The starting design is a helical minibinder of 94 residues, modelled against the archaeal 50S ribosomal protein L14e.

Target: MAAIEPGRVCYKTRGREAGKKVVVLELQNLYATVVGKGGKKEKCNIRHLFPLKEKIDVNVPVEEIIKKL

Starting design: HSEEEEEIFRLWEKMQEALVDIAEEIGLESLSSEKRREFFRKYHRLTDAFETTNDIERLKRVFREIINEIFEELGADKEIFEEILEQVLESFSQ

Structure prediction before any mutation:
Amino acid sequence: MAAIEPGRVCYKTRGREAGKKVVVLELQNLYATVVGKGGKKEKCNIRHLFPLKEKIDVNVPVEEIIKKL
Amino acid sequence: HSEEEEEIFRLWEKMQEALVDIAEEIGLESLSSEKRREFFRKYHRLTDAFETTNDIERLKRVFREIINEIFEELGADKEIFEEILEQVLESFSQ
């Protein structure tokens, strides 16, 4: 089962950015801090994320994380 | 804390898991951006339903509707599609 958790690669599903990949950095209740290819961290409602089976290592600099997206 | 709330949460988990499996089957990441957005619009209808009602039969109906639409519009294998649908809905016919 693909859970929303740190390292989980997800699609954003709402708005103009629907279809863009992000990776979860942190999870706090119903919100996740995520980062996409642009390197900016943002908070996102977890119900607005669709989890993929892919996980990546997030205990590295953001620059390394976004290379894997 | 109610039994109904726990059943709703378990239903959500099963439905999301099924949609992840369906996404793998249809090759969601290989679809055009337009078809991927169509998939997410259907997912949005399901998540909206879970935010607006706790009527389990209505939630099952919405799930069945979006699964049927995915099959017809995005080309899922009918046999695998029917199996996934039955497994999810049967698990909540206890």
């Amino acid at each position: 089962m693909a859970a929303i958790e740190p390292g989980r690669v997800c699609y954003k599903t709402r708005g103009r950015e629907a279809g863009k990949k992000v990776v979860v950095l942190e999870l706090q209740n119903l919100y996740a801090t995520v980062v996409g290819k642009g390197g900016k961290k943002e908070k996102c409602n977890i119900r607005h994320l669709f989890p993929l089976k892919e996980k990546i290592d997030v205990n590295v600099p953001v620059e390394e994380i976004i290379k894997k997206l | 804390h109610s039994e109904e709330e726990e059943e709703i949460f378990r239903l959500w988990e099963k439905m999301q898991e099924a949609l992840v499996d369906i996404a793998e089957e249809i090759g969601l990441e290989s679809l055009s951006s337009e078809k991927r957005r169509e998939f997410f619009r259907k997912y949005h209808r399901l998540t909206d339903a879970f935010e607006t009602t706790n009527d389990i039969e209505r939630l099952k109906r919405v799930f069945r509707e979006i699964i049927n639409e995915i099959f017809e519009e995005l080309g899922a294998d009918k046999e695998i599609f029917e199996e996934i649908l039955e497994q999810v809905l049967e698990s909540f016919s206890q």

The binder's first two helices and their connecting loop lie across the target's strands and neighbouring loops. Binder L19, V20, A23, L28, F39, F40 and Y43 gather around target F50. Salt bridges flank this patch, joining binder D21, E29 and D48 to target K53, K21 and R14, respectively.

All structures and changes in binding described here are predictions, not measurements. Each mutant is built on the running best and compared with it.

## Mutant 1

With W12F, H44R and E51D, predicted binding is improved. In helix 1, F12 rests against target R47, where tryptophan made no steady contact. In helix 2, R44 stays against target R14 but trades histidine's hydrogen bond there for one to the backbone of target T13. E51 only packed against target R47, whereas the shorter D51 forms salt bridges with target R14 and R47. Better charge pairing may contribute, though no mutation is tested alone. All three are carried forward.

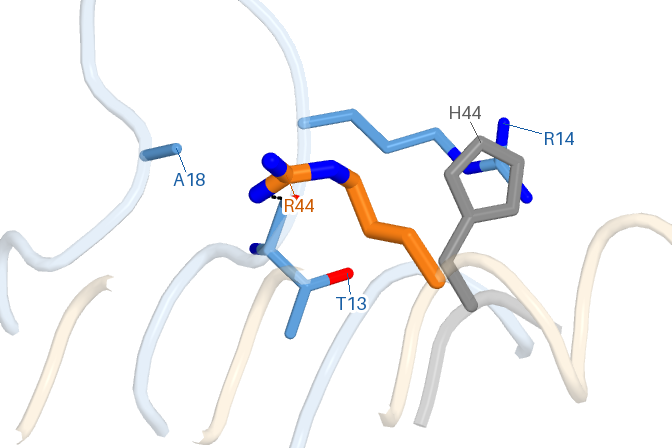
H44R beside target T13, R14 and A18, with the old side chain gray, the new one orange and target residues blue. In every panel, a dashed line is a polar contact in that particular model; a bond that most other predictions lack is treated as absent in the text.

## Mutant 2

E17G and T47R are predicted to weaken binding greatly. Glycine gives up a contact with target M1 and tends to loosen helices. In helix 2, threonine's hydrogen bond to target R14 disappears, and the new arginine brings a positive charge close to target R47. Repulsion and helix flexibility are both plausible costs. Neither mutation is kept.

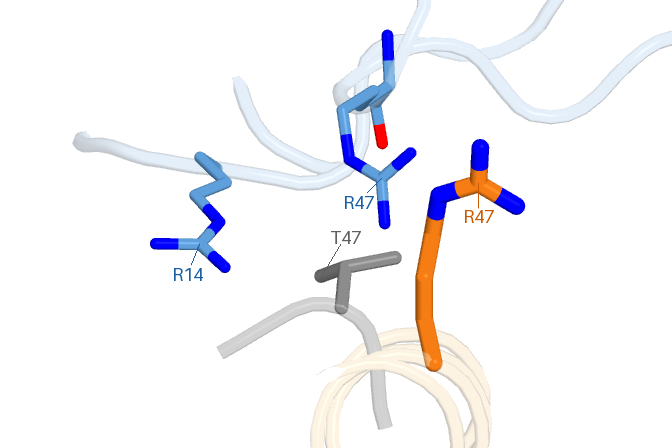
T47R with target R14 and R47.

## Mutant 3

Carrying E24N, E29R and Y43Q, this mutant is much less likely to bind, by the model. It cannot be placed reliably on the target, so only the old contacts offer clues. E24 lay against target K53, E29 paired with target K21, and Y43 covered target T13 and F50. Removing acids beside lysines and an aromatic ring from the nonpolar patch could each hurt. The running best stands.

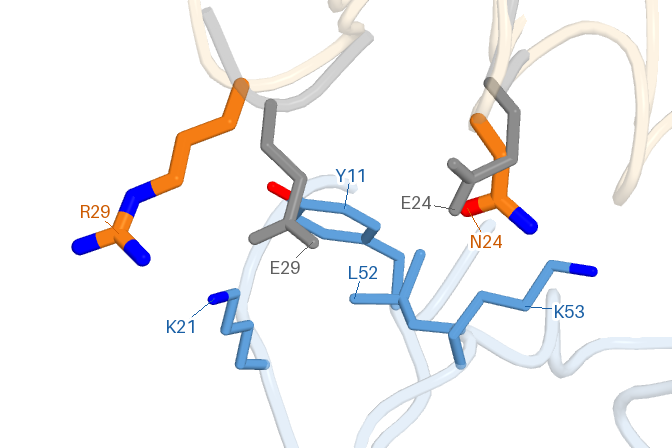
E29R and E24N, laid onto the earlier design's pose, near target Y11, K21, L52 and K53.

## Mutant 4

H1M and L28I are predicted to stabilize the complex. Neither residue at the binder's first position has a steady target contact. In the connecting loop, I28 keeps leucine's contact with target Y11 but loses that with target F50. Elsewhere, binder D21 regains its salt bridge to target K53, lost in mutant 1, and E29 packs against target K21. The branched isoleucine may reposition the loop helpfully, but the cause is uncertain. Both mutations join the running best.

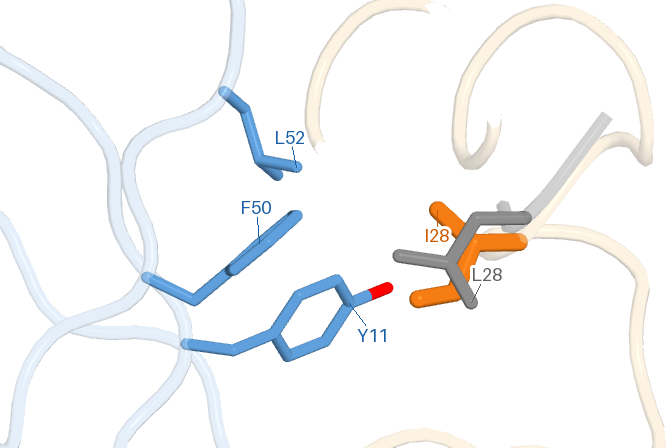
L28I with target Y11, F50 and L52.

## Mutant 5

Predicted binding is sharply reduced by A23L, F50L and D51E. Alanine 23 in helix 1 sat against target F50, yet the larger leucine hardly reaches it, suggesting a poor fit. The binder's own F50 only grazed target R47, and its replacement has no steady contact. E51 still touches that arginine but loses the salt bridge. The loss cannot be assigned to any one mutation, and all are dropped.

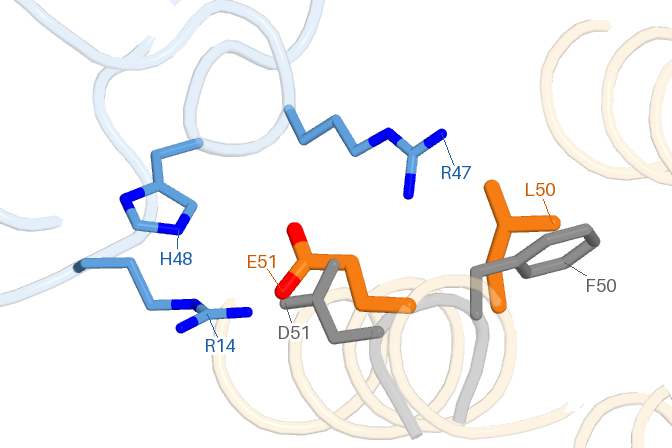
Binder D51E and F50L near target R14, R47 and H48.

## Mutant 6

The pair I28M and F40S is predicted to destabilize the complex severely. M28 reaches target F50 as well as Y11. In helix 2, F40 spanned target Y11, T13, G19 and F50; serine keeps only the T13 contact and adds a hydrogen bond to the backbone of target K12. That bond probably cannot repay the loss of nonpolar cover over the target's aromatic rings. The running best is retained.

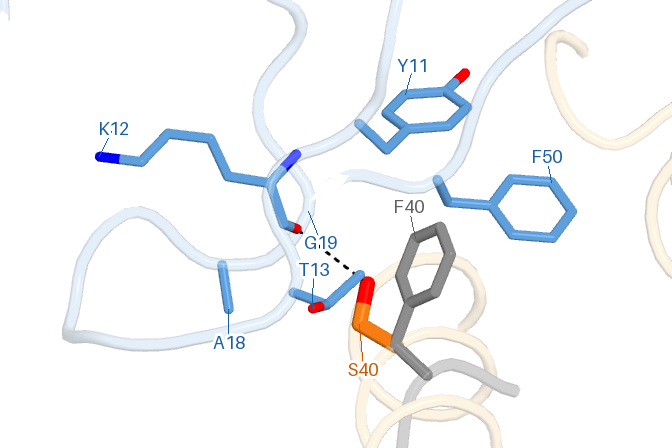
F40S among target Y11, K12, T13, A18, G19 and F50.

## Mutant 7

A mutant with A18I and F40L is predicted to bind much more tightly. Position 18 in helix 1 has no steady target contact before or after, so any effect there is presumably indirect. L40 lets go of target T13 and G19 but, unlike serine, still covers target Y11 and F50. Binder V20 gains contact with target A2, while R44 leaves target T13 and sits near the like charge of target R14. Leucine may let the helices seat better, though its share cannot be separated from that of I18. Both are carried forward.

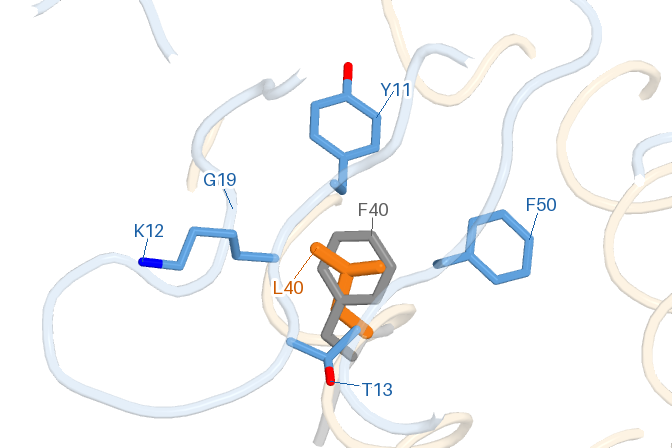
F40L with target Y11, K12, T13, G19 and F50.

## Mutant 8

V20A with D51E is predicted to weaken binding. From helix 1, valine nestled among target A2, F50, P51 and K53; alanine loses A2 and only brushes the others, probably leaving the site underfilled. E51 gives up the salt bridge to target R47 and makes only glancing contacts. Neither is adopted.

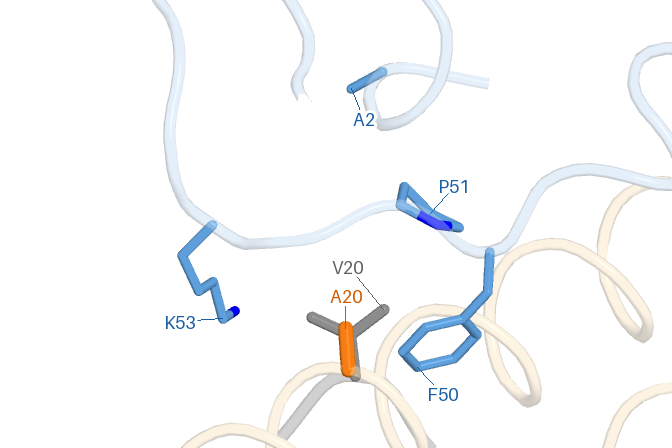
V20A facing target A2, F50, P51 and K53.

## Mutant 9

After E29S, F39L and R44E, the binder is less likely to bind, by the model. Serine hydrogen-bonds to target Y11 and removes an acid from beside target E54, but forfeits the salt bridge to target K21 and packing against target L52. L39 loses phenylalanine's contact with target F50. E44 replaces a like-charge pairing with a salt bridge to target R14, which apparently does not offset the losses. All three are discarded.

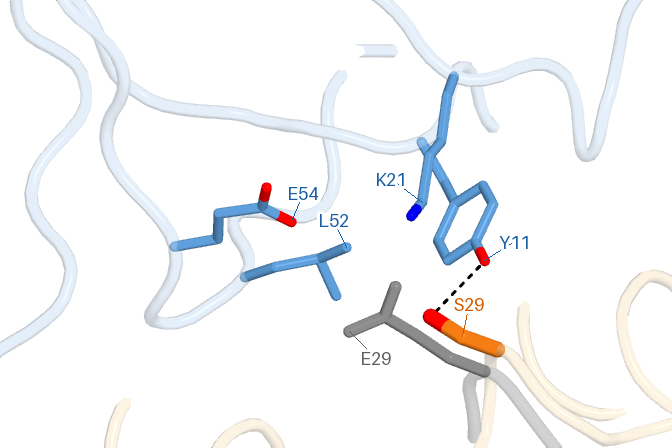
E29S near target Y11, K21, L52 and E54.

## Mutant 10

D21L and F63A reduce predicted binding. Leucine cannot replace aspartate's salt bridge to target K53, and neighbouring binder V20 slips away from target A2, P51 and K53. Position 63, in helix 3, has no steady target contact either way, although removing a large ring could disturb the binder's fold. The running best stays.

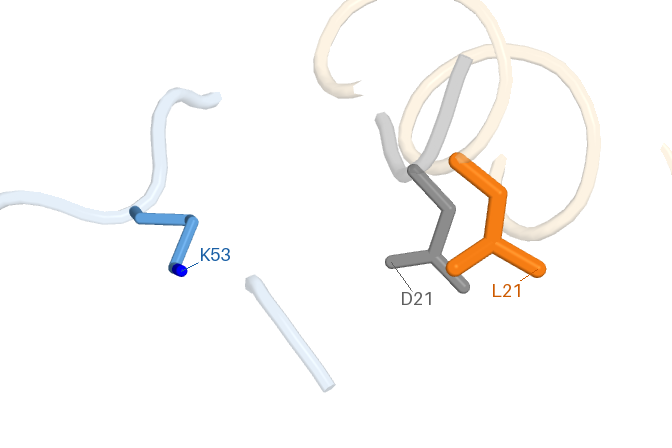
D21L beside target K53.

## Mutant 11

With E17S, D51E and E86R, predicted binding is essentially unchanged. E17 only skimmed target M1, and neither S17 nor position 86 in helix 4 makes steady contact. E51 exchanges the salt bridge to target R47 for a hydrogen bond to target H48. Glutamate therefore seems tolerable here, hinting that the accompanying mutations mattered more in mutants 5 and 8. Nothing is carried forward.

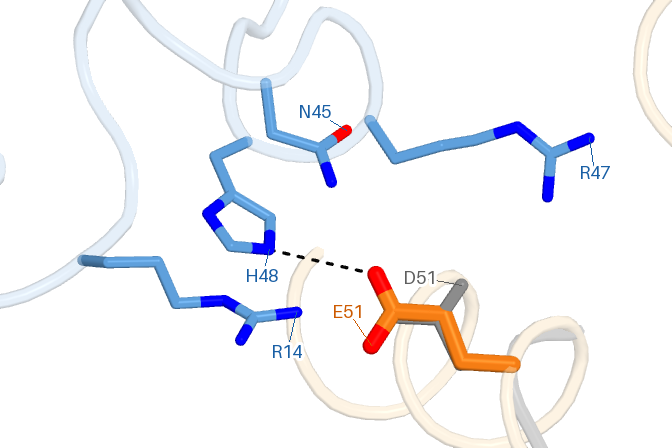
D51E among target R14, N45, R47 and H48.

## Mutant 12

Q16M and D21S are predicted to destabilize the complex. In helix 1, M16 adds target F50 to glutamine's contact with target P51, and binder Y43 gains hydrogen bonds to the backbone of target R47 and L49. However, S21 loses the salt bridge to target K53, and binder V20 retreats as in mutant 10. The repeated pattern suggests that D21 helps hold this stretch against the target. Both mutations are left behind.

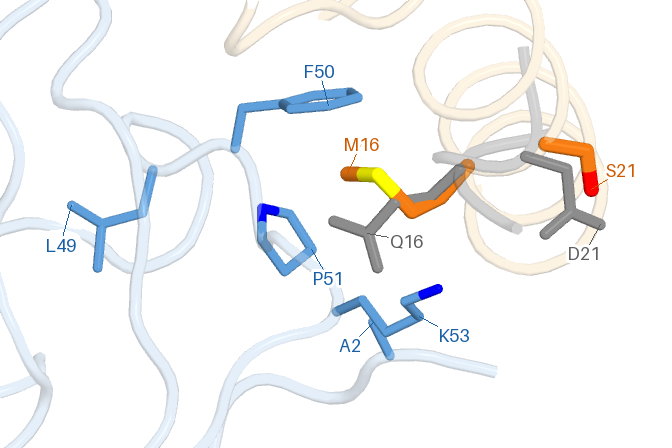
Q16M and D21S with target A2, L49, F50, P51 and K53.

## Mutant 13

With V20G, R37L and D51E, the design is predicted to bind more weakly. Glycine retains only a faint touch on target F50, again suggesting that position 20 needs some bulk. L37 in helix 2 lies against target A18 but cannot make arginine's hydrogen bond to its backbone. E51 packs against target R47 without a salt bridge. None is kept.

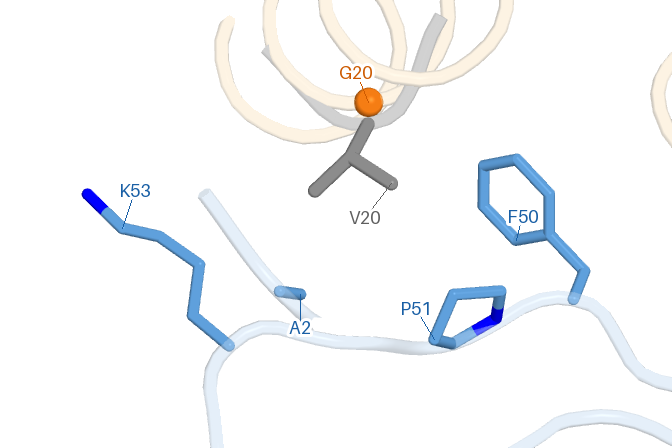
V20G opposite target A2, F50, P51 and K53.

## Mutant 14

M15L and Q16V leave predicted binding about the same. Position 15 has no steady target contact with either side chain, and V16 rests on target P51 as glutamine did. That contact apparently needs no amide group. The running best remains in place.

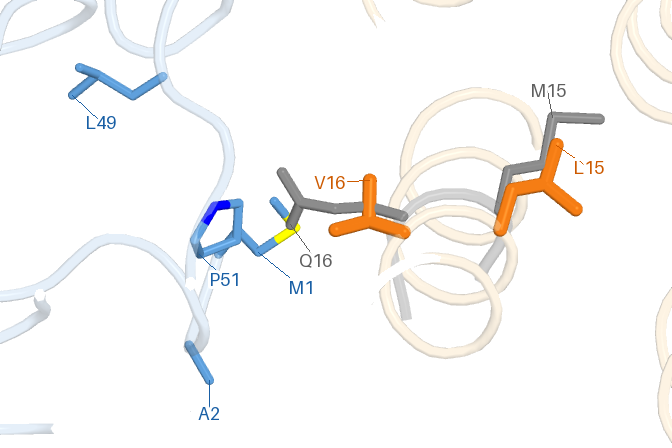
Q16V and M15L near target M1, A2, L49 and P51.

## Mutant 15

Predicted binding holds roughly steady with E17A and F39Y. Alanine sheds only a marginal contact with target M1. Tyrosine meets target F50 as phenylalanine did, so the added hydroxyl seems to be accommodated. Neither mutation is taken up.

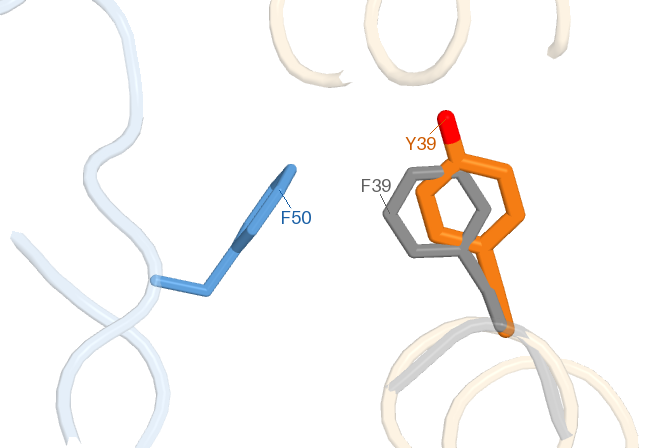
F39Y against target F50.

## Mutant 16

V20I and L40W are predicted to weaken binding greatly. I20 keeps target F50 and P51 but loses target A2 and K53. W40 reaches target T13 and G19 as well as Y11 and F50, much as phenylalanine did. Meanwhile, binder D21 loses its salt bridge and I28 leaves target Y11. The added bulk may push neighbours out of place, though either mutation could be responsible. Both are dropped.

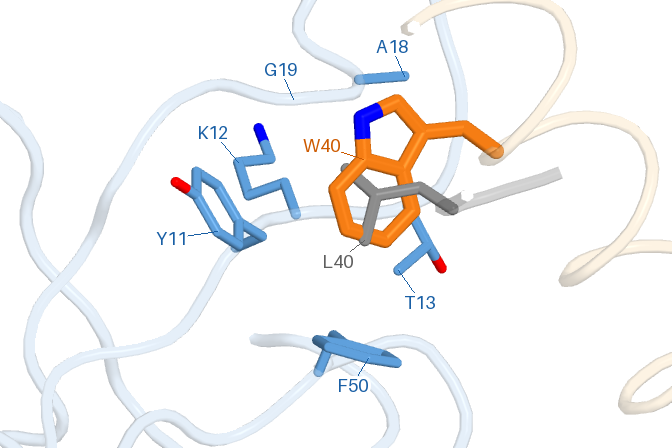
L40W among target Y11, K12, T13, A18, G19 and F50.

## What the target wants

The best design overall is mutant 7, carrying H1M, W12F, A18I, L28I, F40L, H44R and E51D. It is predicted to bind much more tightly than the start, and its modelled interface is confident.

Final design: MSEEEEEIFRLFEKMQEILVDIAEEIGIESLSSEKRREFLRKYRRLTDAFDTTNDIERLKRVFREIINEIFEELGADKEIFEEILEQVLESFSQ

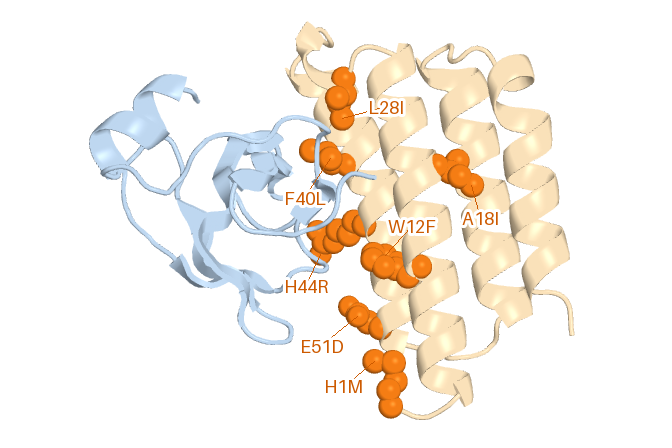
The final complex, with the target pale blue, the binder pale orange and side chains that differ from the start as orange spheres.

Because the mutations came in groups, preferences at single positions are inferences. The predictions favor closely fitted nonpolar cover over target Y11 and F50: valine at binder position 20, alanine at 23, isoleucine at 28, leucine at 40, and aromatic rings at 39 and 43.

Around that patch, they favor acids facing the target's positive charges: binder D21 to target K53, E29 to K21, D48 to R14, and D51 to R47, where glutamate can be tolerated. Binder T47 and R37 add hydrogen bonds to target R14 and the backbone of target A18. Binder positions 15 to 17 appear more forgiving.

The predictions argue against shrinking or enlarging binder positions 20 and 40, removing the acids at 21 and 29, and placing arginine at 47, close to the target's own R47.